The starting design was a 68-residue helical minibinder, set against a SET domain-containing protein from Colletotrichum.

Target sequence: MDAIENLLAWAKTQGITINNVGPRALPGRGIGIVATSPIKKDDAVLDVPIPCLKTIATVPKPISRLFPKDTAVHALLAADIALDTSPSFKTWSAVFPTPADLSSCPLTWSAALTAHLPPTAAALLAAQSEKFEAHWSLAAAALPDLDYAAYRHAWLLVNSRTFYHVTPRTAKRSRDDHMILQPVADLLNHASRGCNVAFDTESFTIRADRDYAPGEEIHICYGRHSNDFLLVEYGFVMGAGENEWDEACLDEALLPRLGAVQRKRLEERGFLGKWMVDAEMVCYRTQVALRSLVLPARRWARFVDGFEDGEAEQAEVDEILREVLVAYDEEISRKVELISKLSEGEDFQREMLVMRWGQIQELVRTTIQKLKTR

Starting binder: MNLEDVIKRVIENGSLDDFDEEEQELLRELFSKYKDAEEIADWAYRYFDREPKDVSIKQVLLYLKLLR

Modelled complex:
Amino acid sequence: MDAIENLLAWAKTQGITINNVGPRALPGRGIGIVATSPIKKDDAVLDVPIPCLKTIATVPKPISRLFPKDTAVHALLAADIALDTSPSFKTWSAVFPTPADLSSCPLTWSAALTAHLPPTAAALLAAQSEKFEAHWSLAAAALPDLDYAAYRHAWLLVNSRTFYHVTPRTAKRSRDDHMILQPVADLLNHASRGCNVAFDTESFTIRADRDYAPGEEIHICYGRHSNDFLLVEYGFVMGAGENEWDEACLDEALLPRLGAVQRKRLEERGFLGKWMVDAEMVCYRTQVALRSLVLPARRWARFVDGFEDGEAEQAEVDEILREVLVAYDEEISRKVELISKLSEGEDFQREMLVMRWGQIQELVRTTIQKLKTR
Amino acid sequence: MNLEDVIKRVIENGSLDDFDEEEQELLRELFSKYKDAEEIADWAYRYFDREPKDVSIKQVLLYLKLLR
């Protein structure tokens, strides 16, 4: 029997309910869950009993005892799954991404390749890398024979496959420390909108967010994340037009236009950095920053405080924005050309970088076009 | 008044008569584009980096005028 068939047989023995859906190998996307029969909105398609979960409470005591008392659930679950040789877990983990599959995650990339990440992705990777190295340091001390590559693989599995679960017993832990692993449901791939994921004292239940025809892939939403976030945290980038939550940071394009006076003014009022563009337009923070280049300090402050409507200077702001974006479009073209010529990394890794920069470029170009027609 | 106050008013079938005709049009457009309070809160966080309770409705109206 193949790994999917073994998983389904095992799931049945564990009381996992699977209604009108099934796992399928999806070329280029690993394994997903597809409708096998018509599904109506609000139908329960999966039900995973609480006893089936890997949680902080199910980490074997011989493992958890070796770590400091306040060790993050992420680090403990990673140690648990890295060391678990039980037959049940072998059945479950047989459908996990392999280390080769997770080479799409920038945490595994060389510095020569990650140097070409967009700024938001680079910052996310830096934070992720710091978190991983802290957890690895604890794991290496607790488990001297644990292989670094094995722990990193397990750590990435936890990072990309867990669900939020809180009980009265765990309620006081920080929001980021409520990770659990659940079989079968962890095969659900991401979409910008997806099925409802809920739990009670008995189980997790996945309910359809809409009607599905047989053969359609069923999704959950991992969060309202940009493609930078998805790349770093999950190792994939959604295709053109598929991510309604996509956005790009404009900081590297806009910061060079701001002198020390403007930067101090923006910082003092909480508007320095985090300037974003999406498919609609640039964010309000960007409108505030651009006005710092046009307005005297007093008029700028009145705009920020909401006393002015901004119409008097808007045409000038729009022209500056267009100039910033045109320059950034050209810079992105040079970045893409450089990445296309790299010999570092695997072809698919370089293709992901080119794709991501191309998406950022499209957000920029769409905005330039909107500014021309205003 | 903040954006959270207006969201609650609209959800509770409240009146927008406190706002002039242009303001009402802008607010109705915003609320028609997003299906519930959570989506409008995400919009506020995305564009203002603030929760609705921390964004004045005057700032929202100025921003909506800028998008036209």

Binder helix 3 lay against charged target loops, with R46 reaching E247 and D278, while Y47 and F48 met the target's Y284. In the next binder loop, D49 paired with target K274 and R285. Helix 4 ran past target V282, V304, D309 and Q314. All structures and outcomes here came from prediction, not measurement, and real binding may differ.

## Round 1: K33S

Binder K33, in helix 2, formed a salt bridge with target E280. Where K33S was made, predicted affinity was preserved. Serine held no steady contact, suggesting that the bridge was dispensable. The starting sequence remained the working design.

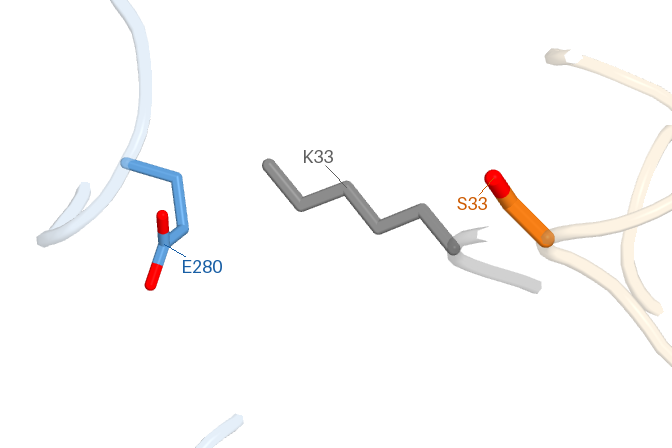
K33S near target E280, with the old side chain gray, the new one orange and target residues blue. Only one of the repeated predictions is pictured each time, with dashes for its possible hydrogen bonds; the text counts only contacts that most of the models share.

## Round 2: Y45K

Binder Y45, in helix 3, had no lasting contact with the target. With Y45K in place, the binder was predicted to outbind the working design, and the replacement was kept. Lysine made no steady contact either, so the contacts did not explain the gain.

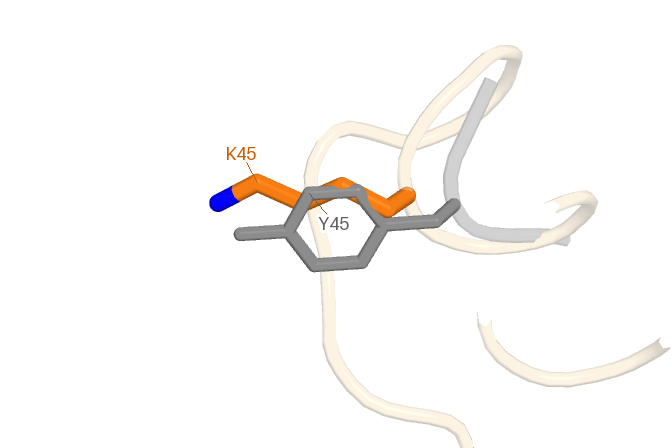
Y45K, with no target residue close enough to be drawn.

## Round 3: R46K

Binder R46 bridged target E247 and D278, hydrogen-bonded to the backbone of W245 and D246, and rested against W245 and M276. R46K gave a poorer predicted binder and was dropped. Lysine only grazed the two acids. Charge alone was apparently insufficient without arginine's broad guanidinium group, which donates hydrogen bonds in several directions.

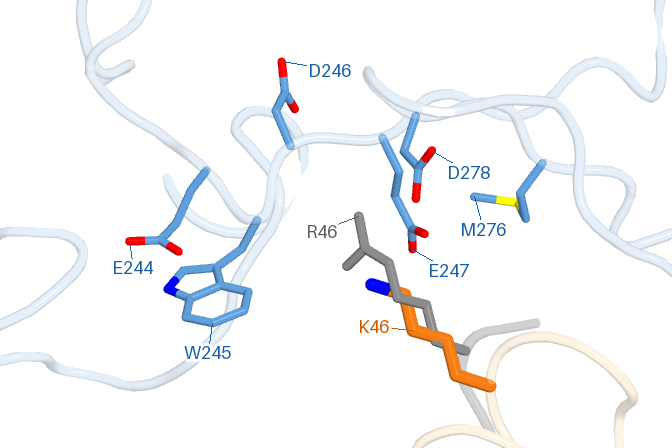
R46K amid target W245, D246, E247 and D278.

## Round 4: R46I and Y63E

R46I replaced the same arginine, while Y63E replaced a helix 4 tyrosine that bonded to the target's V282 backbone and lay against C283 and Y284. When both were introduced, predicted binding weakened sharply, and the pair was discarded. The model found no reliable placement for the binder. Either loss could have been responsible.

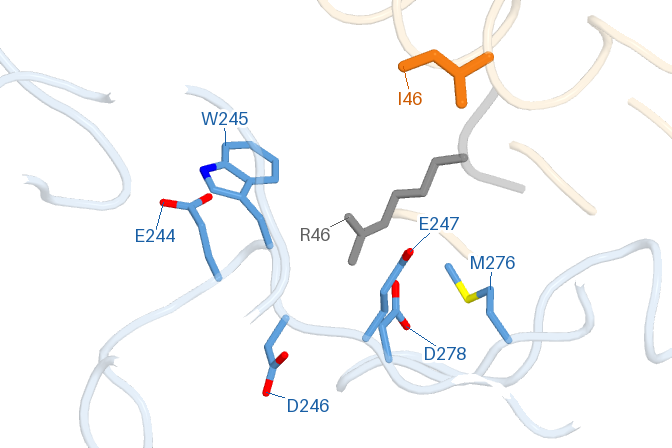
R46I, overlaid on the earlier pose, near target W245, E247 and D278.

## Round 5: R50M and L62M

Binder R50, in the loop, bonded to the target's G270 backbone but sat near the like-charged R285. L62, in helix 4, touched target D309. Together, R50M and L62M were predicted to be strongly affinity-enhancing, and both entered the working design. M50 settled against target F271, while M62 reached Y284 and F303 as well as D309. Relieved repulsion and new aromatic packing were plausible causes, though neither replacement was tested alone.

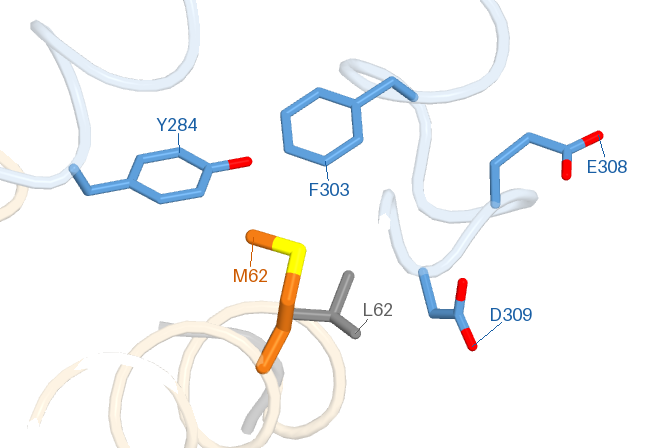
L62M among target Y284, F303, E308 and D309.

## Round 6: F48E

Binder F48, in helix 3, leaned on target Y284. Where F48E was made, predicted affinity fell steeply, and phenylalanine stayed. No dependable complex emerged, probably because a carboxylate could not supply the nonpolar surface that the ring had offered.

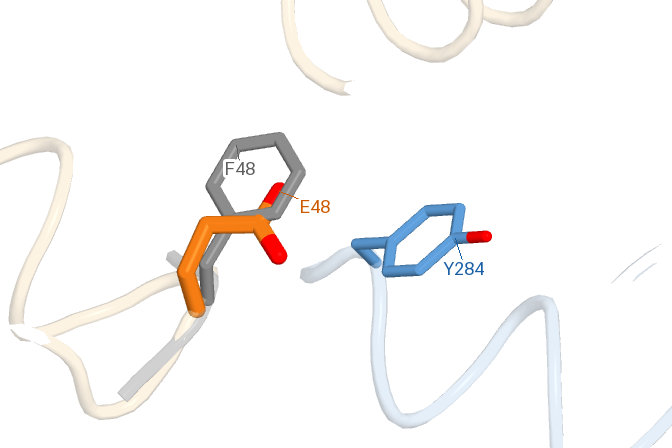
F48E beside target Y284.

## Round 7: D49R

Binder D49 formed a salt bridge with target K274. With D49R in place, the binder was expected to underperform the working design, which stood. Arginine bridged to target E247 and touched K274, M276 and R285, while binder M50 lost hold of F271. The new bridge evidently did not repay putting a positive charge beside two basic residues.

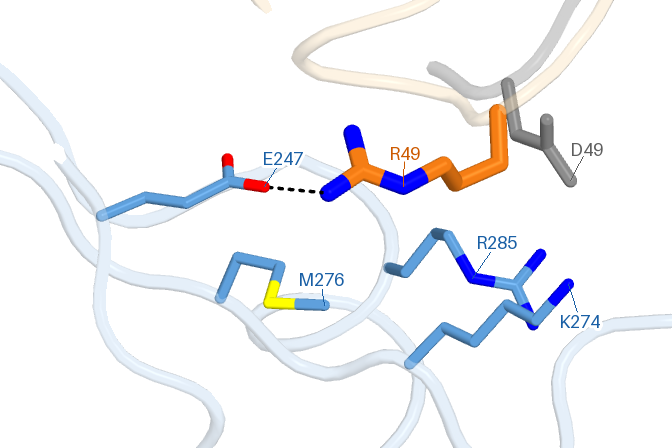
D49R among target E247, K274, M276 and R285.

## Round 8: E39D and D49G

Binder E39, in helix 3, paired with target R224, and D49 with K274. E39D with D49G made a poorer predicted binder, and neither was kept. D39 retained its bridge, but binder D42 lost its own to R224, and G49 merely brushed target R285. Weaker charge pairing at either site could have accounted for the decline.

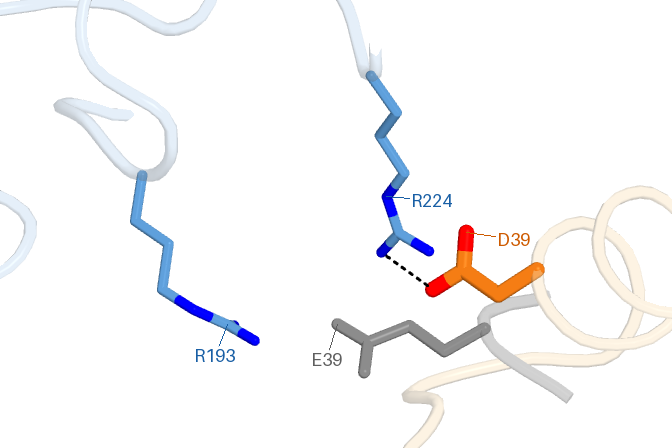
E39D near target R193 and R224.

## Round 9: R46Q and F48Y

Binder R46 engaged target W245, D246, E247 and D278, while F48 touched Y284. When R46Q and F48Y were introduced, predicted binding became far weaker, and both were rejected. The binder could not be placed with confidence. Glutamine cannot form arginine's salt bridges, but this round alone could not apportion the loss.

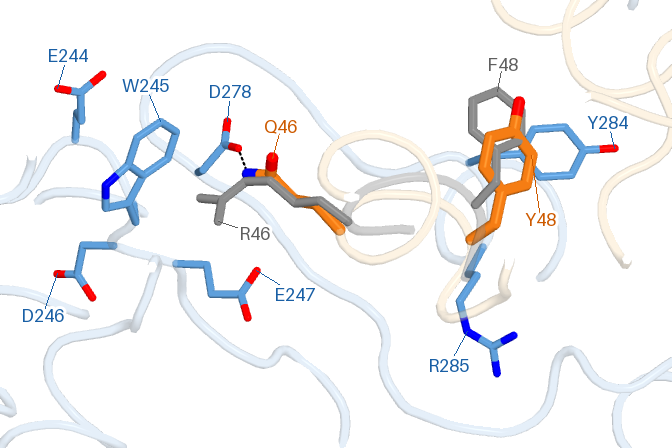
R46Q and F48Y near target W245, E247, D278 and Y284.

## Round 10: F48Y

F48Y alone added a hydroxyl to the binder ring that met target Y284. It was predicted to be affinity-reducing and was dropped. Tyrosine still touched Y284, but binder K58 and L66 lost contact with target G306 and Q287, respectively. The hydroxyl may have disturbed a close fit. The milder decline suggested that R46Q had contributed in round 9.

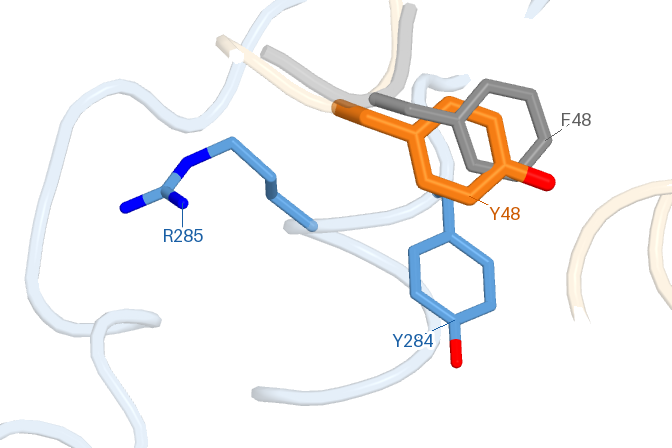
F48Y beside target Y284 and R285.

## Round 11: R46E

R46E reversed the charge of the binder residue that bridged target E247 and D278. With this replacement, predicted affinity plunged, and arginine was retained. No credible binding arrangement remained, consistent with repulsion between glutamate and the acidic site.

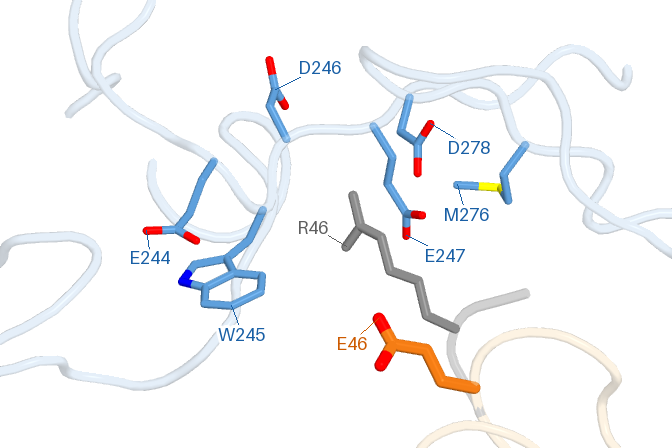
R46E amid target E244, D246, E247 and D278.

## Round 12: M50W and L66Y

Binder M50 rested on target F271. L66, in helix 4, touched target Q287 and Q314 and made a backbone hydrogen bond with R374. With M50W and L66Y in place, the binder was predicted to fall far short of the working design, so neither was adopted. Its position on the target became uncertain. Either larger ring might have crowded the interface.

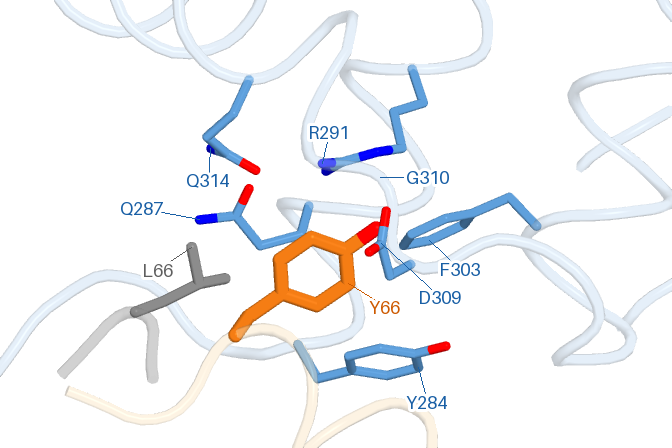
L66Y, overlaid on the earlier pose, near target Q287, R291, F303 and Q314.

## Round 13: M62Q

Binder M62 lay against target Y284, F303 and D309. M62Q gave a better predicted binder and joined the working design. Glutamine kept the F303 contact and hydrogen-bonded to Y284 and the backbone of F303 and E308. Its amide probably satisfied polar groups that methionine could only cover.

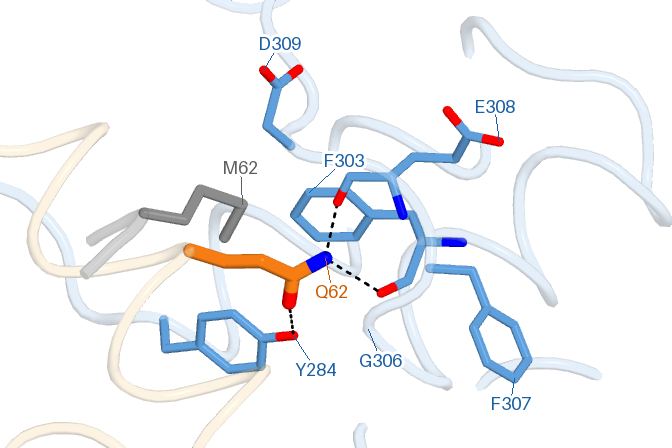
M62Q among target Y284, F303, E308 and D309.

## Round 14: Q62N

Q62N shortened the binder amide that bonded to target Y284, F303 and E308. When it was introduced, predicted binding stayed about the same, and glutamine remained. Asparagine bonded to the target backbone at G306 and E308 and touched D309. The loop seemingly offered partners for an amide of either length.

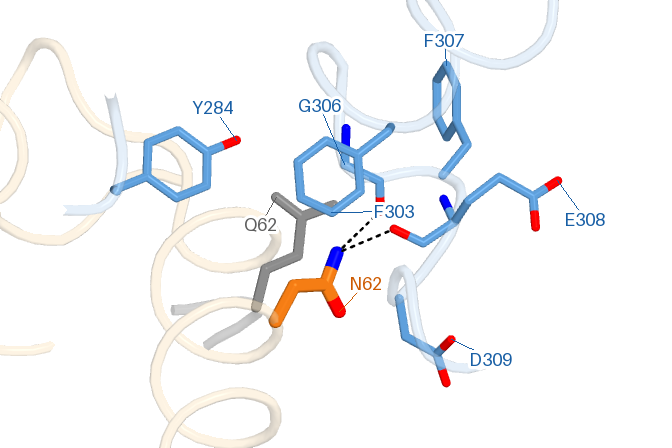
Q62N near target F303, G306, E308 and D309.

## Round 15: R46S and D49H

Binder R46 held target E247, D278 and the nearby backbone, while D49 bridged K274 and touched R285. R46S with D49H was predicted to be strongly affinity-reducing and was set aside. Serine scarcely reached target E247 and C283, and histidine lay against K274 without a salt bridge. Losing charge pairing at both sites was the likely cause.

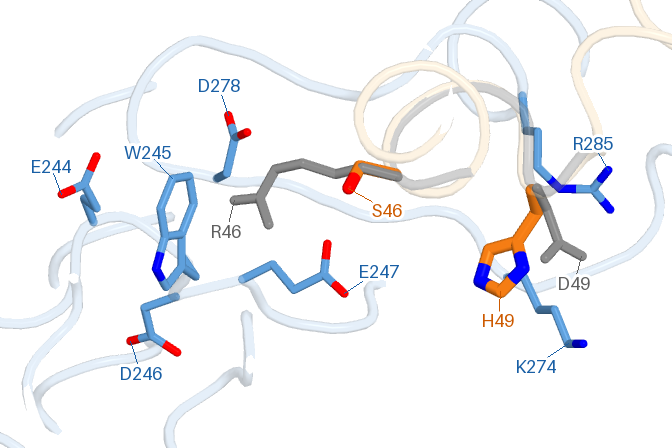
R46S and D49H near target E247, K274, D278 and R285.

## Round 16: D49S and L66F

Binder D49 met target K274 and R285, and L66 touched Q287 and Q314. Where D49S and L66F were made, predicted affinity dropped heavily, and neither was kept. S49 hydrogen-bonded to R285, and F66 spread onto target Y284, R291 and F303. However, binder R46 lost its bonds to the W245 and D246 backbone. The new contacts may have come at the cost of unseating that arginine, though the two replacements could not be separated.

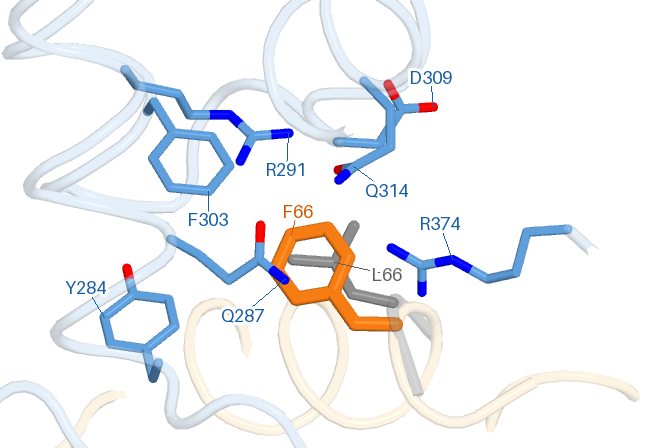
L66F among target Y284, Q287, R291, F303 and Q314.

## The final design

The best design came from round 13 and differed from the start by Y45K, R50M and L62Q. It was predicted to bind far better, with a confidently modelled interface.

Final binder: MNLEDVIKRVIENGSLDDFDEEEQELLRELFSKYKDAEEIADWAKRYFDMEPKDVSIKQVLQYLKLLR

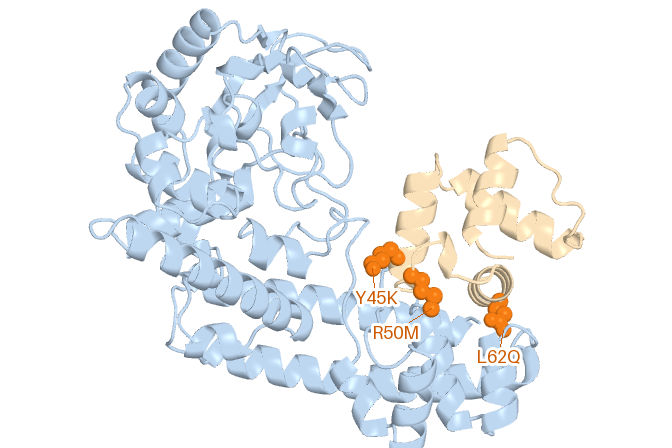
The final complex, with the target pale blue, the binder pale orange and the changed side chains as orange spheres.

For this target, the predictions favored arginine at binder position 46, joining the target's E247 and D278 to the W245 and D246 backbone. Even lysine fell short. They favored phenylalanine at 48 against target Y284, aspartate at 49 beside K274 and R285, and an amide at 62 facing the loop around E308. Methionine at 50 against F271 was supported only as part of a pair, and lysine at 45 helped for reasons unseen.

Binder E39 and D42 held target R224, while Y47 and Y63 lay along the stretch from D278 to Y284, although their individual worth was not isolated. The predictions argued against an acid at 46 or 48, a hydroxyl on the ring at 48, and a positive charge at 49. Larger aromatics at 50 and 66 also warranted caution, having appeared only in pairs that fared badly.